# Redesigning a minibinder against a DUF1016 N-terminal domain-containing protein

The target is a DUF1016 N-terminal domain-containing protein from Bacteroidota.

Target sequence: MTQLLNKDYKNWITEIKSKIRSVQLKAATTVNASLIQFYWELGSMITEKQTAWGTSFLENMSNDLKDEFPEMKGFSVTNLKYCKLFYKQFYFSPQLGDEQDSNSPQLGDENLLPLLIQIPWGHIKLIIDKIKI

Starting binder sequence: QSKKKVSDKKFLELLKKKLKKNNGKLKTIDDYFKFVEKFIKKYKGISKKAKKLAYIQGALFQKYKDNMDKAYKLAEKPIDFVPDN

Backbone model:
Amino acid sequence: MTQLLNKDYKNWITEIKSKIRSVQLKAATTVNASLIQFYWELGSMITEKQTAWGTSFLENMSNDLKDEFPEMKGFSVTNLKYCKLFYKQFYFSPQLGDEQDSNSPQLGDENLLPLLIQIPWGHIKLIIDKIKI
Amino acid sequence: QSKKKVSDKKFLELLKKKLKKNNGKLKTIDDYFKFVEKFIKKYKGISKKAKKLAYIQGALFQKYKDNMDKAYKLAEKPIDFVPDN
Repeated sequence: MTQLLNKDYKNWITEIKSKIRSVQLKAATTVNASLIQFYWELGSMITEKQTAWGTSFLENMSNDLKDEFPEMKGFSVTNLKYCKLFYKQFYFSPQLGDEQDSNSPQLGDENLLPLLIQIPWGHIKLIIDKIKI
Repeated sequence: QSKKKVSDKKFLELLKKKLKKNNGKLKTIDDYFKFVEKFIKKYKGISKKAKKLAYIQGALFQKYKDNMDKAYKLAEKPIDFVPDN
């Protein structure tokens, strides 16, 4: 191969390697969005039952989920509590929502979940800690 | 010196501009949240929802920074083309 072909090949293969890495990063981003949406739904399901069942069921729930899905992470009692807080802090409801801080509905009347599904769960937990105060 | 009054919309627009201007200096999630907190303290009457959105903005800017850093690191390492997990 000539030196020009070798340089063109090296540039070409470098661009392909960059595209492969971008695809891997995009796949991880898609998985994150699904995970965050699941945690929000889990929080809603916990919230629905807590009025009737109190707070002690979270420990049984944690054990049952770990028993059924032993290779999955995220079913600690602490994480289940964060799922509940996640839902409560970002739940939008015209009837039951807290209106005390706004002169009107949410800024632009937007659902916050589409923004939150872009953020890693660990950072969402930190946001929850900041806004509780 | 004294705290400024702005609408929630204007506050978030100003924060976004300041985050863009300072993005090269911020790296960790703690850096972004401290920046957001300092910015919140400069203003009066910011609603709870605007504060929530400010932290979300900070986290989104951090995510962009982290994605760019990861892209550079991935370009330096051998490729794992097929994720198995």

Every structure and outcome here is a computed prediction, unconfirmed by experiment.

## Helices 2 and 3 and the target's nonpolar surface

The first mutant, I29A+I56M, is predicted to bind far more weakly than the starting binder, which remains the baseline (the best design so far). There, I29 on helix 2 rests against the target's H123 and L126, and I56 on helix 3 against its L115 and L116. The mutant has no reliable pose. Alanine may leave a gap, and flexible methionine may fit less well than branched isoleucine, but their effects cannot be separated.

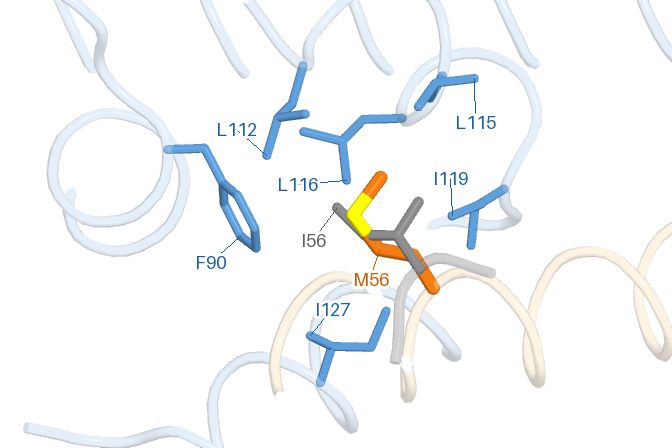
I56M beside target F90, L115 and L116, with the old side chain in gray, the new one in orange and target residues in blue. These views use one predicted model apiece and draw its polar contacts as dashes; the text follows the consensus of the predictions, so the two can differ.

L12G+S47G+I56M+A75L underperforms in silico, also without a dependable pose. Glycine removes the helix 1 side chain that meets the target's L107 and may loosen that helix. Loop residue S47 has no lasting target contact to lose, and A75 on helix 4 only grazes the target's R21. I56M recurs, making it a suspect without proving its role.

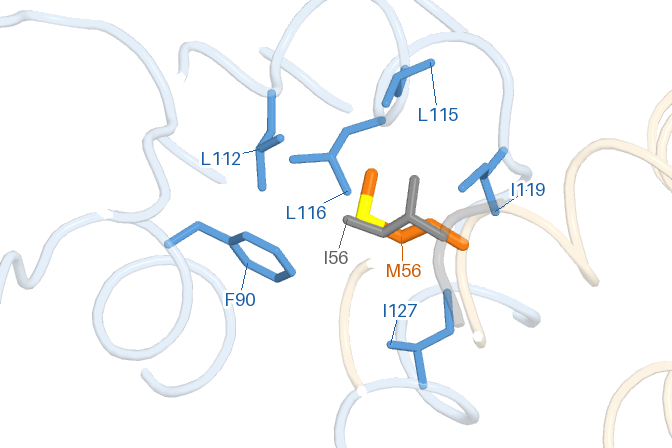
I56M among target F90, L112, L115, L116, I119 and I127.

With I56V+I79V, predicted binding is essentially unchanged, and the baseline stays. V56 keeps the target's L116 and meets its F90 in place of L115, so a smaller branched side chain appears to suit this patch too. On helix 4, I79 leans on the target's K17, which V79 only brushes, at no evident cost.

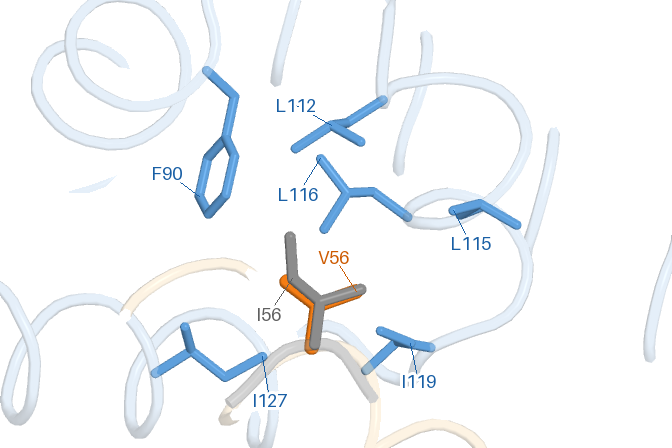
I56V near target F90, L115 and L116.

N67I+I79W also performs on a par with the baseline in silico and is not kept. Loop residue N67 lies against the target's L25, whereas I67 just skims its T29, and W79 finds no lasting partner to replace its K17. The binder repositions, and its K52 gains a hydrogen bond to the target's Q89. Either the original contacts matter little or the new pose compensates.

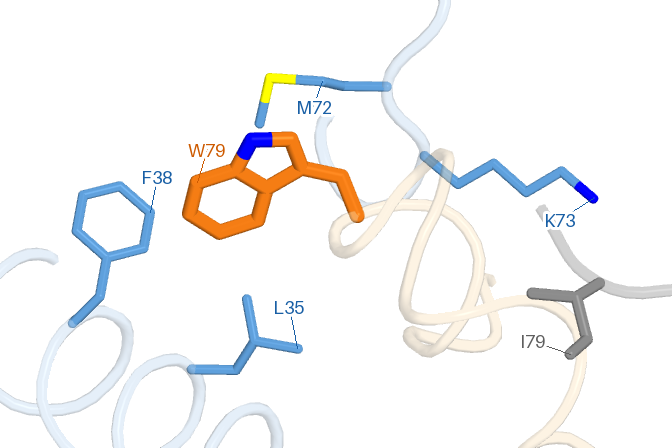
I79W near target L35, F38, M72 and K73, with the old binder superimposed on the new pose.

Predicted binding is weaker for I29F+A50G+L60M+E76F, whose placement on the target is uncertain. Phenylalanine may be too bulky beside the target's H123 and L126, and methionine may not reproduce the fit of L60, on helix 3, against its Q118 and I119. A50 hardly reaches the target's L107, but glycine could destabilize helix 3. E76 has no persistent contact in the baseline.

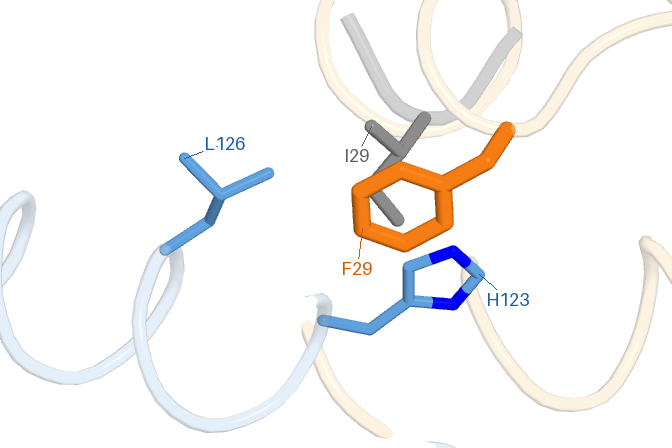
I29F beside target H123 and L126.

I56F+L74G underperforms by a wide margin in silico. No trustworthy pose emerges, so any explanation rests on the baseline. An aromatic ring at 56 may crowd the target's L115 and L116, where isoleucine and valine both fit. Glycine at 74 removes the side chain lying against the target's R21 and may weaken helix 4.

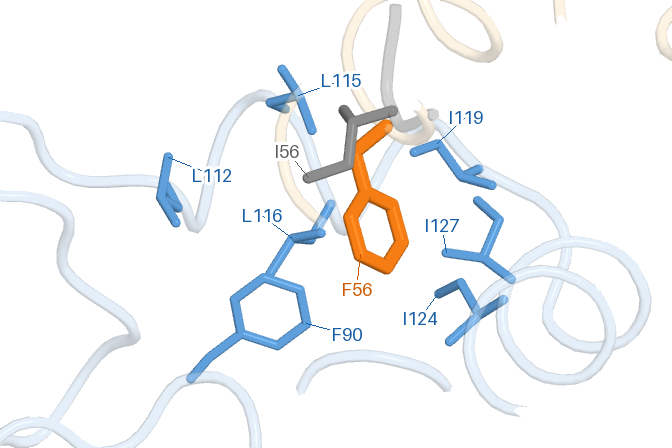
I56F surrounded by target F90, L112, L115, L116, I119, I124 and I127.

F33R+K49S+L60Q+K63H is predicted to bind much more weakly, with no settled pose. In the baseline, F33 on helix 2 covers the target's L126, I127 and K130. Arginine would bring a positive charge to nonpolar surface beside a lysine, while glutamine at 60 would put a polar group against the target's I119. These seem likelier causes than the changes at helix 3 residues K49, which has no steady partner, and K63, which only grazes the target's Q118.

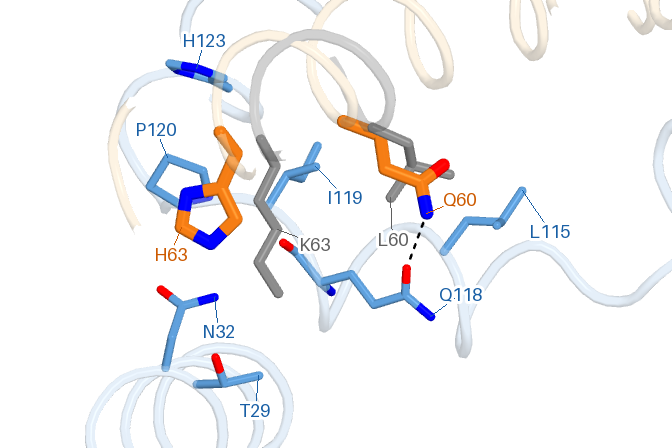
K63H and L60Q near target L115, Q118, I119, P120 and H123.

For E37P+I56E+L74K+I79V, predicted binding is again far weaker, and the pose is unresolved. Proline removes E37's salt bridge to the target's K130 and can disrupt helix 2. Glutamate at 56 would bury a charge against the target's L115 and L116, and lysine at 74 could repel its R21. I79V, tolerated earlier, is the least likely cause.

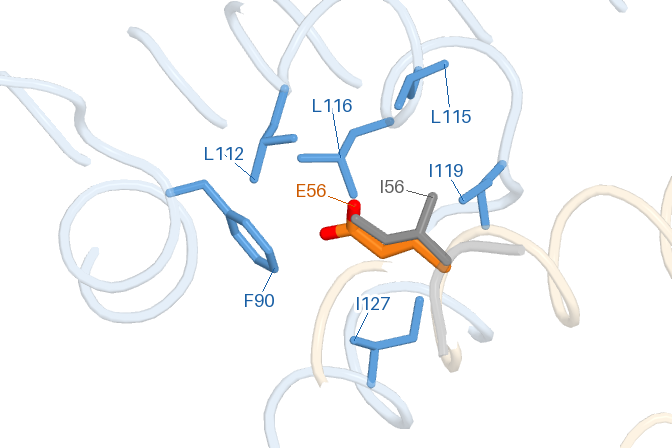
I56E near target F90, L115 and L116, with the mutant superimposed on the earlier design's pose.

## Around the target's H123 and K130

I29V+K77E is predicted to bind about as tightly as the baseline and is not adopted. V29 holds on to the target's H123 but no longer reaches L126. On helix 4, K77 has no regular partner, while E77 forms a salt bridge with the target's K17. The gain and loss may cancel, or both may be minor, since exposed salt bridges compete with water.

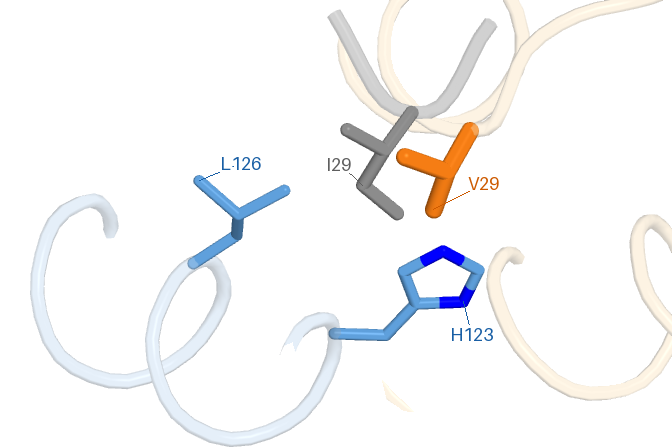
I29V beside target H123 and L126.

Q62Y+A75L outperforms the starting binder in silico and becomes the baseline. On helix 3, Q62 only skims the target's H123, whereas Y62 sits against it, plausibly because an aromatic ring offers histidine a broad surface. The pose moves, and L75 meets the target's T14, where A75 had only grazed its R21. Either change could contribute, although A75L also appears in an earlier mutant that underperforms in silico.

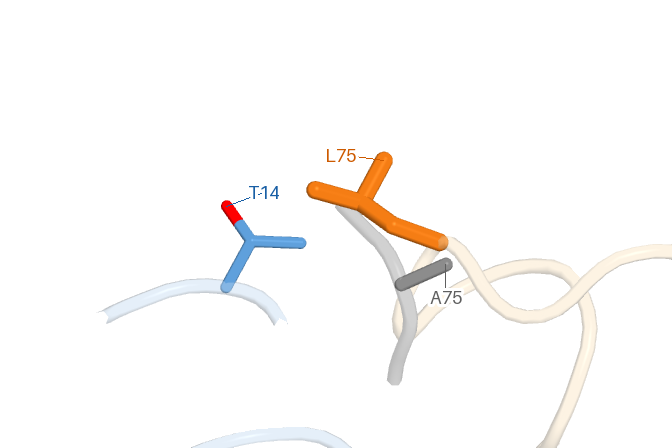
A75L beside target T14, with the old binder superimposed on the new pose.

Predicted binding is stronger for K16I+E37L, which becomes the baseline in turn. Position 16, on helix 1, has no lasting target contact before or after. L37 gives up the salt bridge to the target's K130 and gains no replacement. These contacts do not explain the improvement, though the pose shifts and altered packing within the binder might play a part. The salt bridge seems dispensable, so its loss alone is unlikely to explain how the E37P mutant fares.

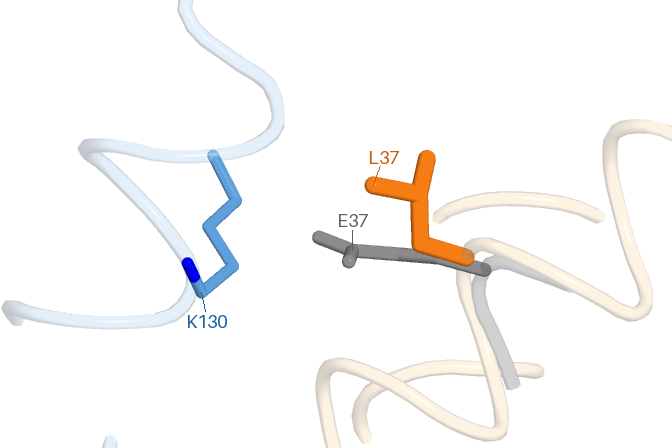
E37L near target K130.

## Helices 3 and 4 along the target's L112 to P120

F39H+I56V+K63Q+P78L is predicted to bind more tightly, and all four changes carry forward. In a shifted pose, V56 retains the target's F90 and L116 but lets go of L112 and L115, while L78 on helix 4 now lies against that L115. Q63 rests on the target's P120, giving up K63's packing and hydrogen bond at Q118, which involves the target's backbone. Position 39, on helix 2, stays out of steady contact.

Replacing proline with leucine may both stabilize helix 4 and cover nonpolar surface that valine leaves open. No mutant isolates this effect, so the credit belongs to the set.

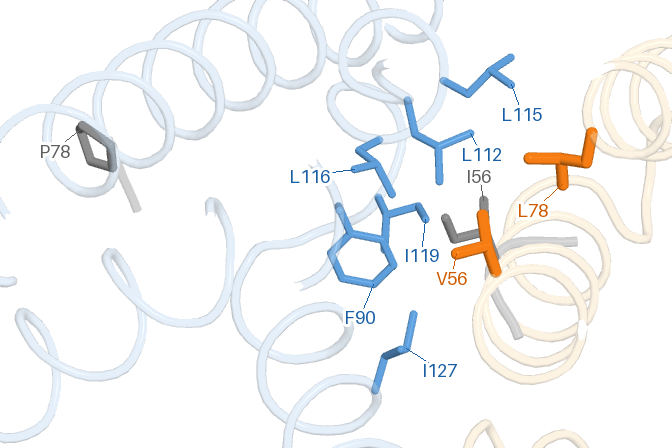
I56V and P78L near target F90, L112, L115 and L116.

I29L+L60V underperforms this baseline heavily in silico. L29 keeps the target's H123 and adds L126, but V60 loses hold of its I119. The binder's A59 also comes away from the target's I119, and its Y64 from Q118. Valine may be too short, and less favorable in a helix, to hold this stretch in place. That makes L60V the likelier cause, though I29L is not tested alone.

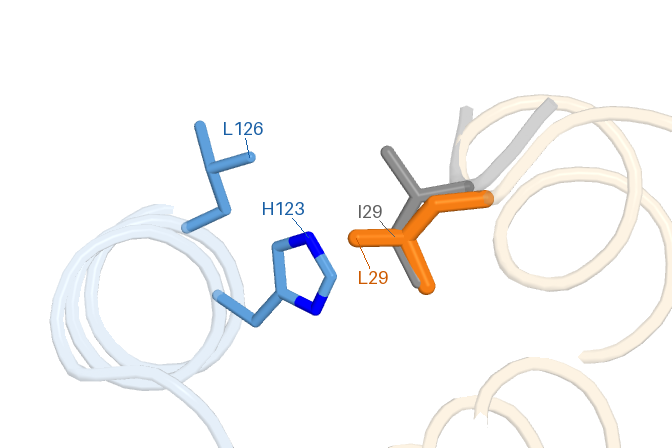
I29L beside target H123 and L126.

With S2N+K42Q, predicted binding stays level and the baseline stands. Neither position 2, in the N-terminal loop, nor position 42, on helix 2, has a persistent target contact in either design. Exchanging polar residues away from the interface would be expected to matter little.

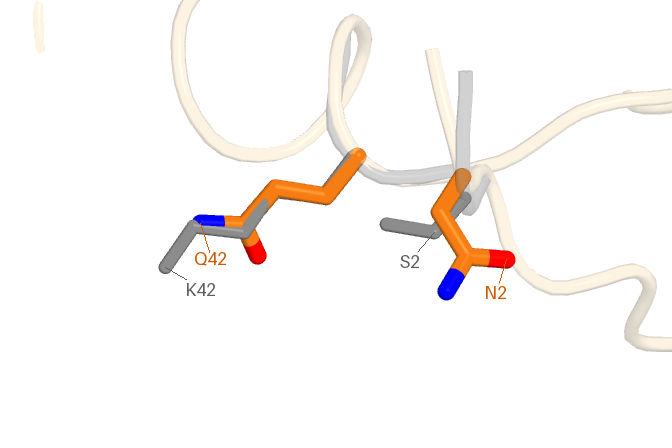
S2N and K42Q, with the old binder superimposed on the new pose and no target residue near enough to draw.

Y55E+F81L is predicted to bind more weakly. On helix 3, Y55 spans the target's I127, K130 and I131, whereas E55 retains only I127 and forms no salt bridge with the lysine. On helix 4, F81 meets the target's N111 and L112, but L81 reaches only L112. The pose also moves. Both changes remove an aromatic ring, suggesting that broad coverage matters at one or both sites.

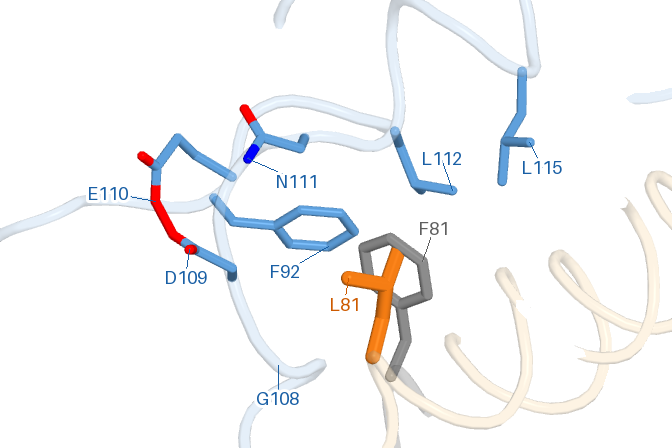
F81L near target F92, N111, L112 and L115.

L53F+L74W underperforms in silico and is not kept. On helix 3, F53 keeps leucine's contact with the target's L112 and adds F92. W74 likewise keeps the target's Q118 and adds L115, but the binder's K77 loses its own contact with that leucine. The larger rings may displace existing packing, so touching more of the target need not mean a better fit.

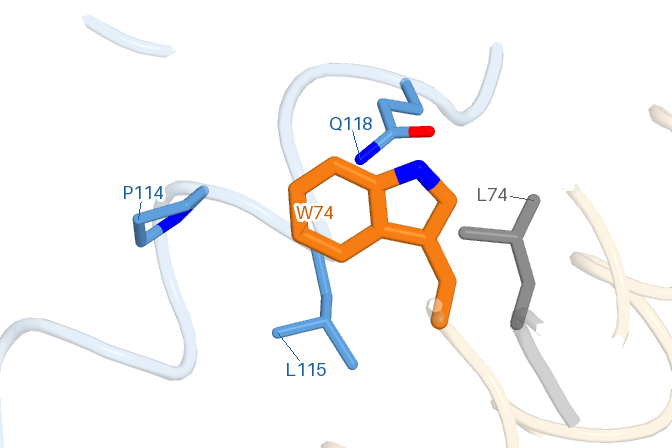
L74W near target P114, L115 and Q118.

## What this target wants from a binder

The best design overall carries K16I+E37L+F39H+I56V+Q62Y+K63Q+A75L+P78L. It is predicted to bind far more tightly than the starting binder, and its modelled interface is confident.

Best binder sequence: QSKKKVSDKKFLELLIKKLKKNNGKLKTIDDYFKFVLKHIKKYKGISKKAKKLAYVQGALFYQYKDNMDKAYKLLEKLIDFVPDN

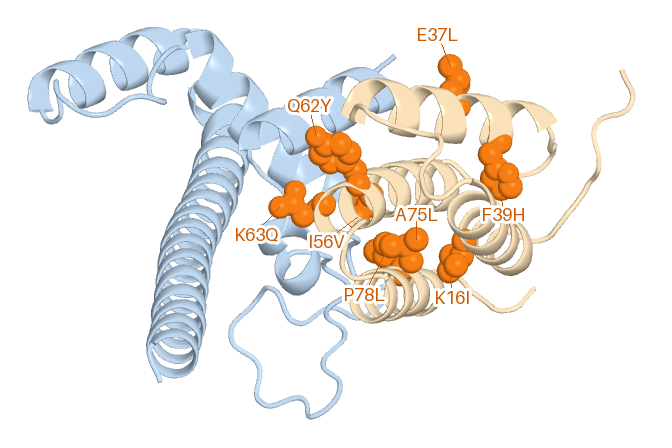
The whole final complex, with the target in pale blue, the binder in pale orange and side chains that differ from the start as orange spheres.

The predictions favor a closely fitted, largely nonpolar face centered on binder helix 3. Position 56 suits valine or isoleucine against the target's F90 and L116. A59 and L60 cover the target's I119, and leucine at 53 meets its L112. From helix 2, isoleucine or valine at 29 rests on the target's H123.

Aromatic side chains appear well suited to the surrounding surfaces: F33 and Y55 around the target's I127 and K130, Y62 at its H123, and F81 at its N111 and L112. Helix 4 also supplies L74 against the target's Q118, and K77 and L78 against its L115. At the margins, the binder's K49 meets the target's F92 and its Q63 meets P120, while K52 and Y64 hydrogen-bond to the target's Q89 and Q118 respectively, though these two bonds are never tested directly.

Because the changes come in groups, the warnings are inferences. The predictions disfavor methionine, phenylalanine or glutamate at 56, replacing L60, charges in place of F33 or Y55, larger rings at 53 and 74, and glycine or proline introduced within helices. They give little reason to pursue salt bridges to the target's K17 or K130, and favor nonpolar side chains sized to the space available.